Side-chain swaps in a nanobody against bacterial acylphosphatase

The target is a bacterial acylphosphatase: MVRFYFRFTGRVQGVGFRFFVAMNAERCHLTGWVKNMSDGSVTAEVQGTRVEIEKFLNLIQTGNRFVRVDEIEKEERPYEENEKRFHVRY

The starting binder is a nanobody, numbered sequentially rather than by an antibody scheme: QLQLVESGGGLVQAGGSMRLSCAASGTITDYVVGWHRQAPGKQRELVARIYGGVTYYDDSVKGRFTISRDNTKNTVYLQMNSLKVEDTAVYYCAADSDLNRAAYGFDYPYWGQGTQVTVSS

Structure prediction before any mutation:
Amino acid sequence: MVRFYFRFTGRVQGVGFRFFVAMNAERCHLTGWVKNMSDGSVTAEVQGTRVEIEKFLNLIQTGNRFVRVDEIEKEERPYEENEKRFHVRY
Amino acid sequence: QLQLVESGGGLVQAGGSMRLSCAASGTITDYVVGWHRQAPGKQRELVARIYGGVTYYDDSVKGRFTISRDNTKNTVYLQMNSLKVEDTAVYYCAADSDLNRAAYGFDYPYWGQGTQVTVSS
């Protein structure tokens, strides 16, 4: 079980991307959060197995052609044992 | 064909609360379900969406409205608290099982007939 921080840049706000991220995280049995940033990026923290996180990233990048993700920053974070769900932060 | 029927609308005073229901004719477990609203003379706008345990709210209703679902009753609810006159609209339930299309929140294949919510000052 691992946890990653992601920062997505590109055309990622105003196109339903936060909900799209959250739906795919739920489908992959991941916990964490996603939010819009004032600079136009979207950030997330996502935790689960490495296999599930890889599947999640593939779904994000190939499953929504209206979103253009130009860059993904990735940083490992400490695992949170008490996190039970994935949610959109505002 | 999935059929959706809204209920629970009516007249309420500003500051009051109301709960809307959207009853589906079949299983909605794998659907995105959304509430939309349309005020007179305005375009229809998204209010809230739910898929599984994941929810999304428009900024105008965040903190006041809560979307929830009961899969055993095939029903989605919208709890509306701290109602304002500007919340007056016809509220529509909509659903889509195509999750890529549903992420955009505006071109769902299944819609209910709508229920009127009127908030008086």

Every structure and effect on binding here is a computed prediction, presumably a reasonable guess but never measured.

The first variant combines Y51M, G53K and T55M in the binder's CDR2 loop. In the starting design, Tyr51 rests on the target's Met23, Glu26 and Arg27, the Gly53 backbone hydrogen-bonds to Glu26, and Thr55 grazes Phe19, Val88 and Tyr90. After these swaps, predicted affinity is far lower. The binder cannot be placed reliably, so no contacts explain the loss. The starting design remains the parent, the best design so far and the base for the next variant.

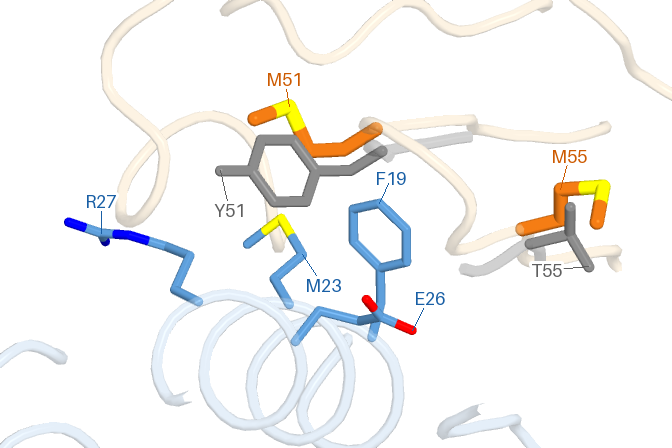
Y51M and T55M near target Phe19, Met23, Glu26 and Arg27, with old side chains gray, new ones orange and target residues blue. Only one of the repeated predictions is pictured each time, with dashes for its possible hydrogen bonds; the description keeps to bonds found in a majority of the models.

Next come V32I in CDR1 and G52K and Y56R in CDR2. The binder's Val32 touches target Phe19, and its Gly52 skims target Glu26. Its Tyr56 hydrogen-bonds to target Arg18 and lies against Phe19 and Tyr90. This variant is predicted to perform far worse than the parent. No dependable complex emerges. Repulsion between the new arginine and target Arg18 is one possible cause.

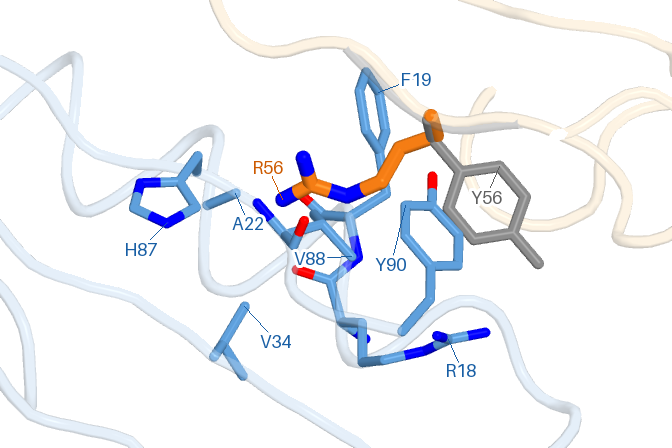
Y56R laid onto the parent's pose, near target Arg18, Phe19, Val88 and Tyr90.

R49Y, G52E and Y56M revisit two of those positions and also replace binder Arg49, which leans on target Phe19. The computed verdict is that binding worsens. Tyr49 still meets Phe19, but Met56 touches target Arg18 without a hydrogen bond. Glu52 puts a negative charge beside target Glu26, and binder Tyr51 and Gly53 both lose hold of that glutamate, which suggests repulsion.

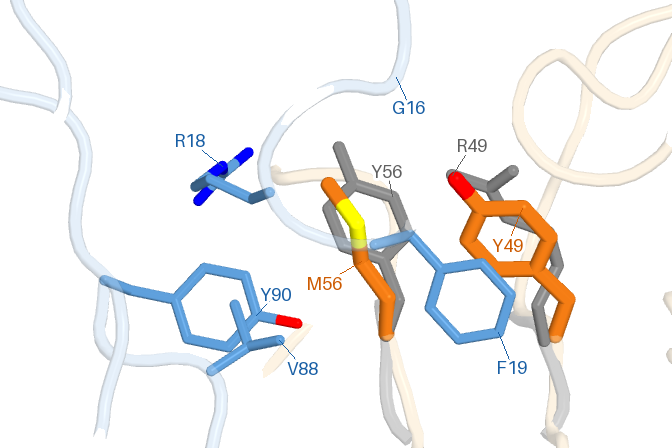
Y56M and R49Y with target Arg18, Phe19, Val88 and Tyr90.

Y56F removes the hydroxyl from the binder's contact with target Arg18. It comes with L99M and N100M in CDR3, where Leu99 touches target Met23 and Arg27, and Asn100 brushes target Phe20 and Gly63. This sequence is modelled to bind about as tightly as the parent. Phe56 contacts target Arg18, Phe19 and Val88, Met99 keeps the leucine's partners, and Met100 reaches target Phe20, Asn64 and Phe66. Added packing may offset the lost hydrogen bond. The parent stays.

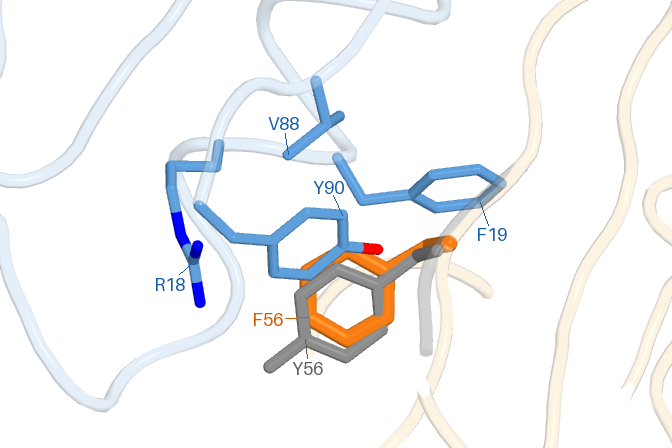
Y56F among target Arg18, Phe19, Val88 and Tyr90.

V32Y and Y51W enlarge two binder residues facing one target helix, Val32 at Phe19 and Tyr51 at Met23, Glu26 and Arg27. The predicted outcome is a greatly destabilized complex. Its geometry is uncertain, so crowding by the larger rings is only a guess.

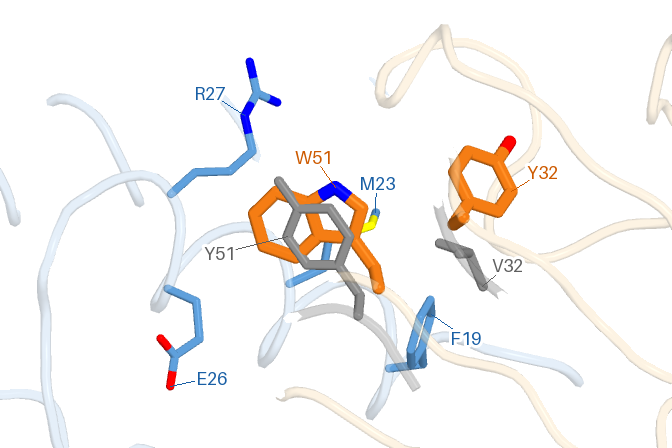
Y51W and V32Y beside target Phe19, Met23, Glu26 and Arg27.

G53R and G105T give side chains to two binder glycines. Gly53 holds target Glu26 through its backbone, while Gly105 in CDR3 has no steady partner. After these swaps, predicted affinity is higher. Arg53 keeps the backbone bond, adds a salt bridge to Glu26, and hydrogen-bonds to target Arg85 and the backbone of Lys84. Thr105 settles against target Phe66. Either swap may supply the gain, since both add contacts without giving any up. This variant becomes the parent.

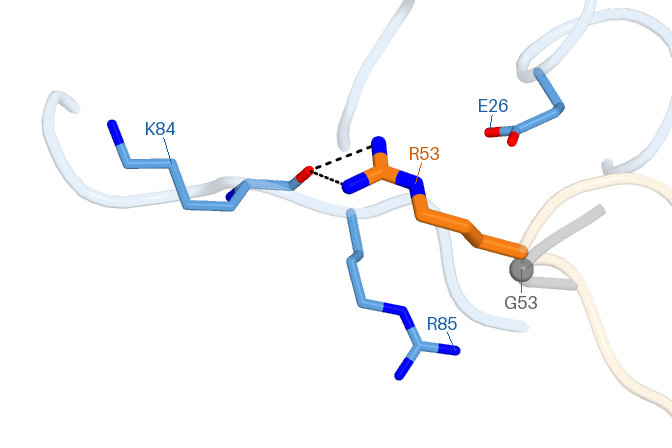
G53R with target Glu26, Lys84 and Arg85.

Y51K and T55I replace the binder's tyrosine on target Met23, Glu26 and Arg27, and its threonine at the fringe of target Phe19, Val88 and Tyr90. The variant is expected to perform far worse than the parent. It finds no trustworthy placement. A lysine near target Arg27 could be repelled, but no contacts confirm that.

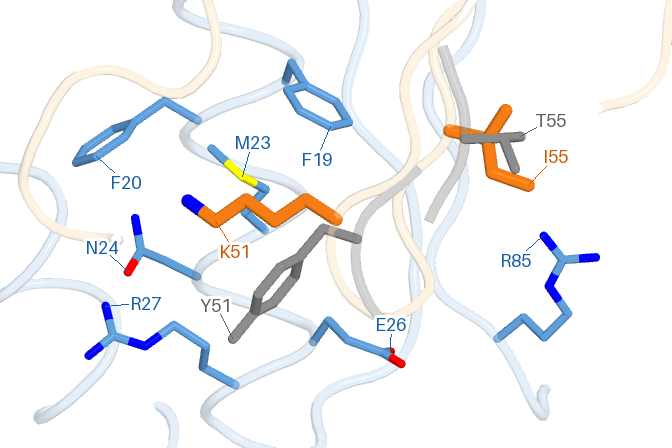
Y51K and T55I laid onto the parent's pose, near target Phe19, Met23, Glu26 and Arg27.

R53Q and Y56W alter binder Arg53, salt-bridged to target Glu26, and binder Tyr56, which bonds to target Arg18 and now touches Phe19, Val88 and Tyr90. The verdict is weaker predicted binding. Gln53 retains only the backbone bond to Glu26, and Trp56 only the contact with Phe19. Losing polar interactions at both sites probably contributes.

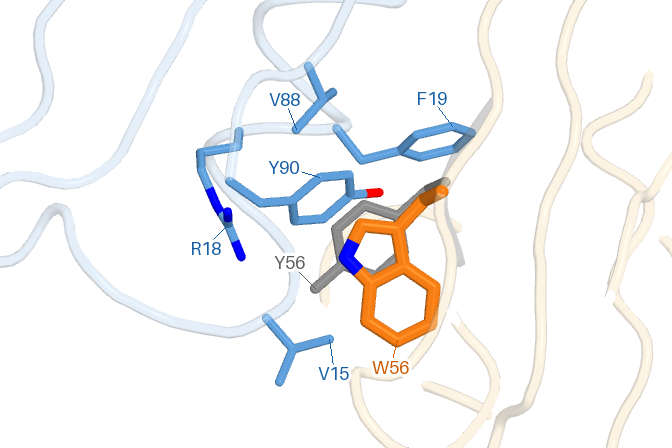
Y56W near target Arg18, Phe19, Val88 and Tyr90.

R53S and Y56F change the same binder residues, the partners of target Glu26 and Arg18. This sequence is predicted to bind with roughly unchanged tightness. Ser53 hydrogen-bonds to Glu26 through both backbone and side chain, while Phe56 lies against target Arg18, Phe19 and Val88. A short hydrogen-bond donor can apparently stand in for the salt bridge here. Neither swap is kept.

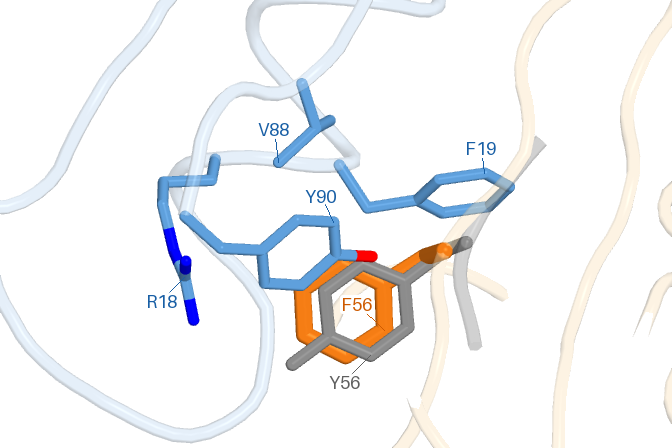
Y56F beside target Arg18, Phe19, Val88 and Tyr90.

N100E alone replaces binder Asn100, which in this parent sits against target Phe20. The swap leaves the modelled complex about as stable as before. Glu100 touches and hydrogen-bonds to target Asn64 instead, while binder Tyr104 loses its own contact with Asn64. This looks like an even trade, and the parent stands.

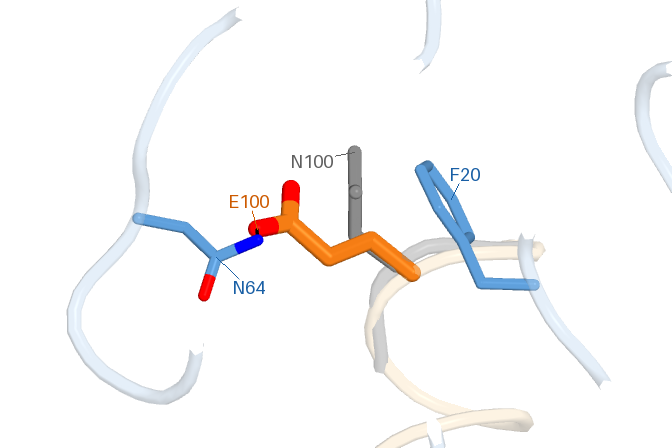
N100E with target Phe20 and Asn64.

R49G, Y51M and V54D all face the target helix. Binder Arg49 touches its Phe19, binder Tyr51 its Met23, Glu26 and Arg27, and binder Val54 its Phe19, Ala22 and Glu26. After these swaps, computed affinity is far lower. No convincing arrangement is found. An aspartate would plausibly be ill suited to a nonpolar patch beside Glu26, though its share of the loss is unknown.

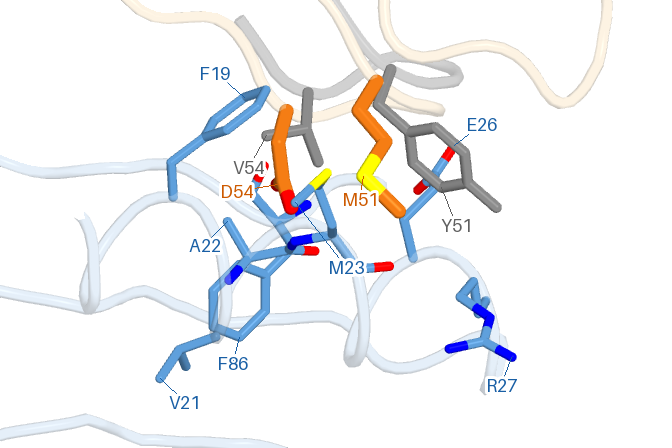
V54D and Y51M laid onto the parent's pose, near target Phe19, Ala22, Met23, Glu26 and Arg27.

V54S changes only the binder valine that lies against target Phe19, Ala22 and Glu26. This variant is predicted to perform far worse than the parent. The binder no longer has a well-defined position, and this time one swap is responsible. Serine is smaller and polar, so the valine's hydrophobic fit against the helix probably anchors the interface.

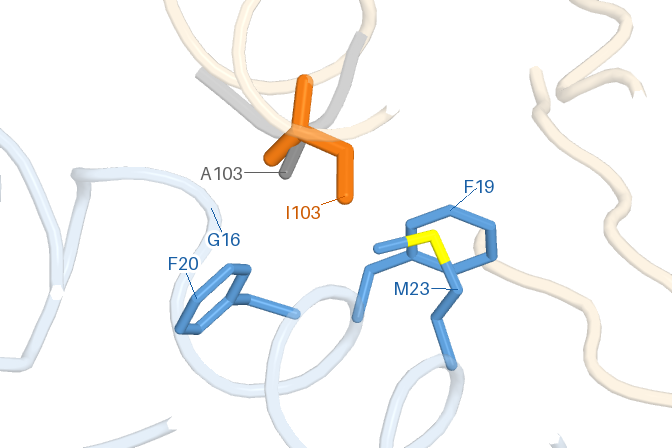
V54S is not drawn here; this close-up shows A103I with target Gly16, Phe19, Phe20 and Met23.

R53H and A103I replace the binder's arginine at target Glu26 and its CDR3 alanine on target Phe20. The computed verdict is poorer binding. His53 hydrogen-bonds to Glu26 and touches target Arg85, but forms no salt bridge. Ile103 spreads over target Gly16, Phe19, Phe20 and Met23, while binder Val32 loses target Met23 and binder Tyr104 loses target Phe17. The bulkier isoleucine may displace its neighbours, though the histidine could also be responsible.

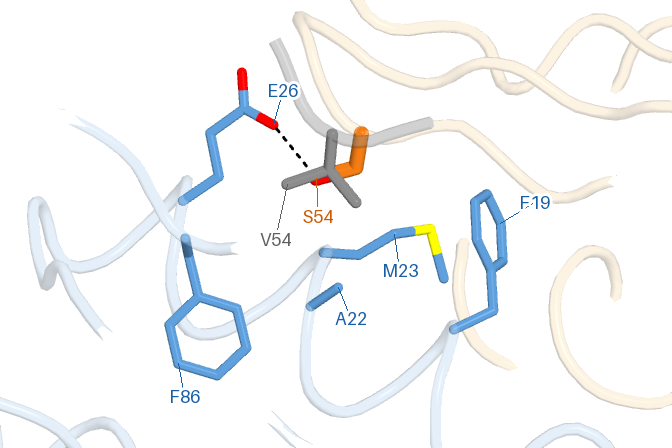
V54S with target Phe19, Ala22, Met23, Glu26 and Phe86.

Y56E replaces the binder tyrosine that hydrogen-bonds to target Arg18 and rests on Phe19, Val88 and Tyr90. This sequence is predicted to bind more tightly. Glu56 forms a salt bridge with Arg18 and still touches Phe19. Nearby, binder Tyr51 gains target Phe19, and binder Val54 gains target Met23 and Phe86. Charge pairing seems worth more here than the ring, and may let CDR2 sit closer. This variant is the new parent.

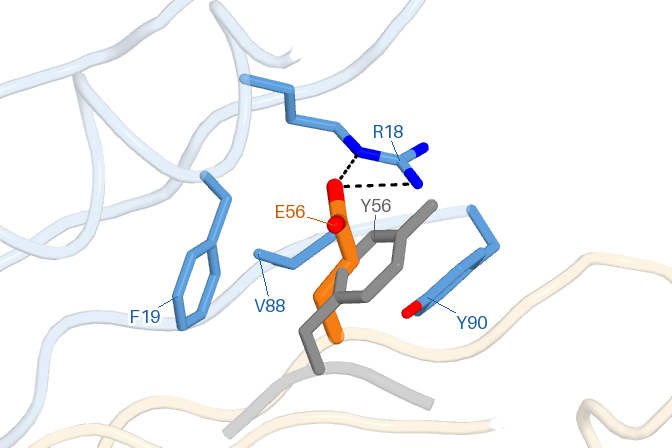
Y56E with target Arg18, Phe19, Val88 and Tyr90.

E56Y, N100F and Y104F come together. Binder Glu56 pairs with target Arg18, binder Asn100 touches target Phe20, and binder Tyr104 nestles among target Val15, Gly16, Phe17, Phe20, Asn64, Phe66 and Val67. The predicted outcome is a less stable complex. Phe104 keeps all those partners and Phe100 adds target Asn64 and Phe66, but Tyr56 offers Arg18 only a hydrogen bond, and the recent gains at binder positions 51 and 54 vanish. Undoing Y56E is the likeliest cause.

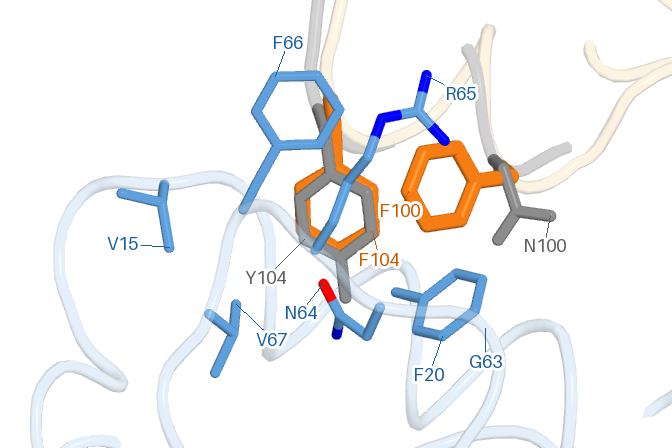
Y104F and N100F among target Val15, Phe20, Asn64, Phe66 and Val67.

R49N and V54I shorten the binder's arginine on target Phe19 and enlarge its valine on target Phe19, Ala22, Met23, Glu26 and Phe86. After these swaps, expected affinity is lower. Asn49 still reaches Phe19, but Ile54 lacks the Met23 contact, and binder Tyr51 loses target Glu26. The valine's site may be too snug for an extra carbon, or the arginine may be missed.

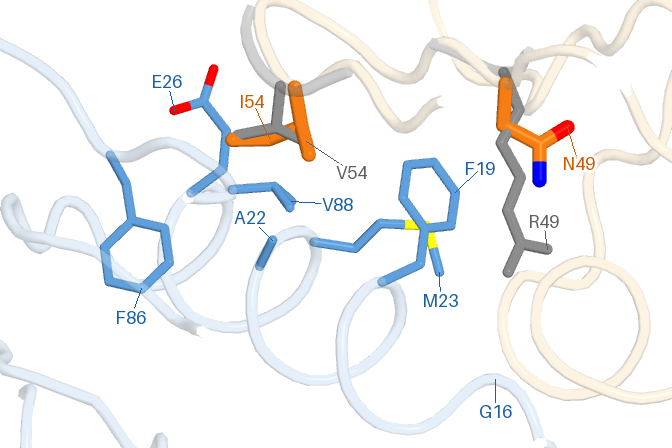
V54I and R49N near target Phe19, Ala22, Met23, Glu26 and Phe86.

E56Y, L99P and A103G change the binder's glutamate at target Arg18, its leucine on target Met23 and Arg27, and its alanine on target Phe20. The variant is modelled to perform far worse than the parent. The salt bridge to Arg18 is gone, Pro99 keeps only Arg27, and Gly103 leaves Phe20 for faint contacts nearby. Thinner hydrophobic packing probably compounds the lost charge pair, and proline and glycine may also disturb the shape of CDR3.

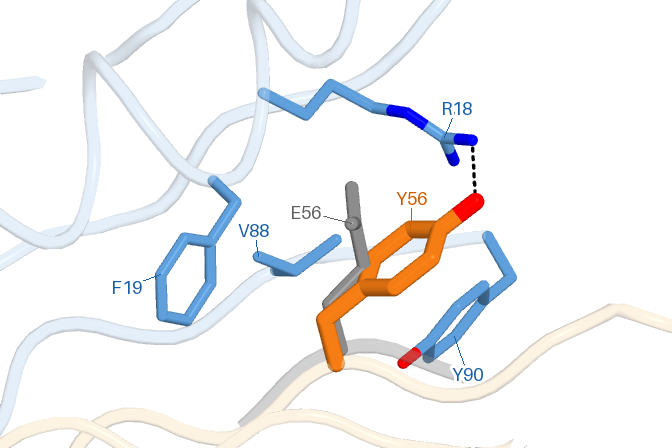
E56Y with target Arg18, Phe19, Val88 and Tyr90.

R53W, V54T and Y104A replace the binder's arginine salt-bridged to target Glu26, its valine against the helix, and its tyrosine in the target pocket around Phe17, Phe20 and Phe66. The verdict is much weaker predicted binding. Trp53 touches Glu26 without the charge pair, Thr54 hydrogen-bonds to Glu26 but loses target Met23 and Phe86, and Ala104 reaches only Phe66. Emptying the pocket and making position 54 polar are both plausible costs.

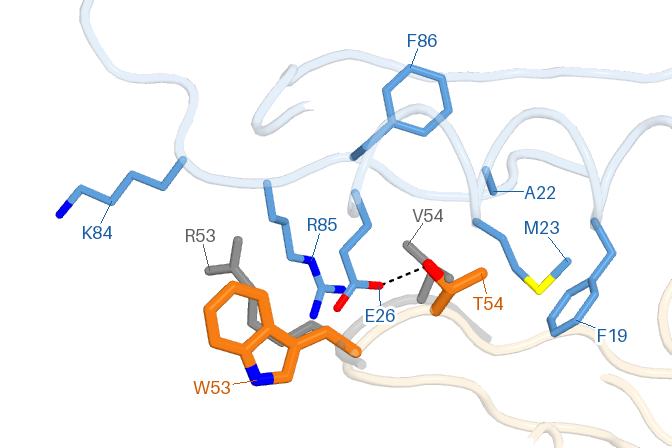
V54T and R53W near target Phe19, Ala22, Met23, Glu26, Arg85 and Phe86.

Y51G, N100Y and Y104F span CDR2 and CDR3. Binder Tyr51 lies across target Phe19, Met23, Glu26 and Arg27, binder Asn100 touches target Phe20, and binder Tyr104 fills the aromatic pocket. This sequence is predicted to bind more tightly. Gly51 makes only glancing contact with the helix, Tyr100 lies against target Asn64 and Phe66, Phe104 keeps the pocket contacts, and binder Leu99 gains target Phe20. Better CDR3 packing may outweigh the lost ring, or the glycine may let the loops settle differently. No swap is tested alone, and all three are carried forward.

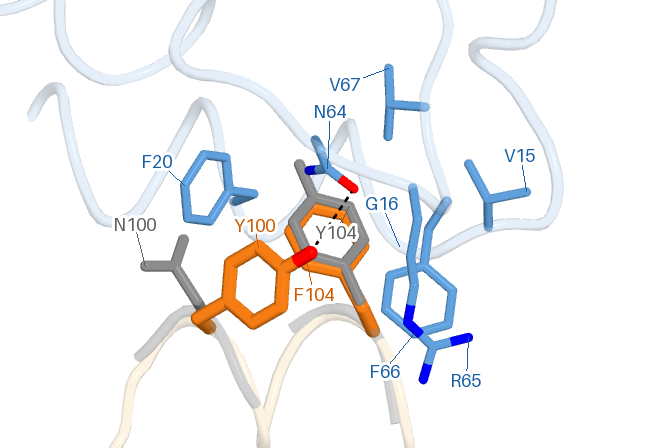
Y104F and N100Y among target Val15, Phe20, Asn64, Phe66 and Val67.

That variant is the best overall, and is predicted to bind far better than the starting design. It carries Y51G, G53R, Y56E, N100Y, Y104F and G105T: QLQLVESGGGLVQAGGSMRLSCAASGTITDYVVGWHRQAPGKQRELVARIGGRVTEYDDSVKGRFTISRDNTKNTVYLQMNSLKVEDTAVYYCAADSDLYRAAFTFDYPYWGQGTQVTVSS

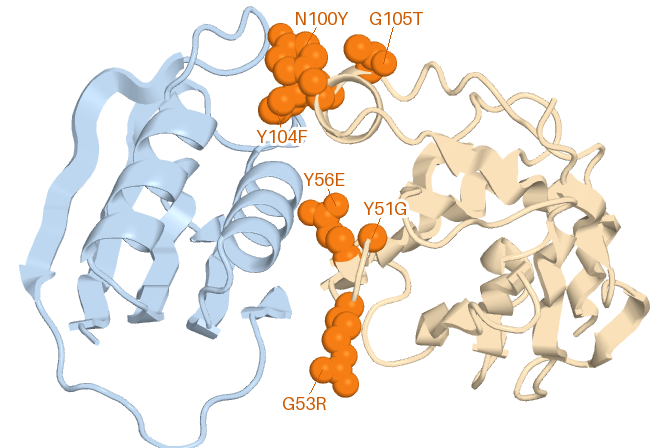
The whole final complex, with the target pale blue, the binder pale orange and side chains that differ from the start as orange spheres.

The predictions favor a binder that covers the target's hydrophobic helix face at Phe19, Phe20, Ala22 and Met23, and complements the charges on either side. The clearest lessons come from single swaps in CDR2. Binder position 54 wants a compact hydrophobic valine, and every variant replacing it fares worse. Position 56 does best with glutamate opposite target Arg18. At position 53, arginine or serine suits target Glu26. The backbone bond there is the recurring feature, and the final complex keeps it without showing the salt bridge.

In CDR3, the predictions favor an aromatic ring at position 104, with or without a hydroxyl, in the pocket around target Phe17, Phe20 and Phe66. Binder Leu99 and a small Ala103 cover the helix, while Tyr100 and Thr105 extend onto target Phe66, though these are supported only by combined swaps. The binder's Val32 and Arg49 remain on target Phe19, and its Tyr57 and Lys62, never varied, hold target Tyr90.

The predictions argue against a polar residue at binder position 54 and, less directly, against like charges beside target Arg18 or Glu26 and against stripping hydrophobic side chains from CDR3. Binder position 51 needs no ring, since glycine serves in the best design, yet variants with methionine, lysine or tryptophan there all fare far worse, always alongside other swaps.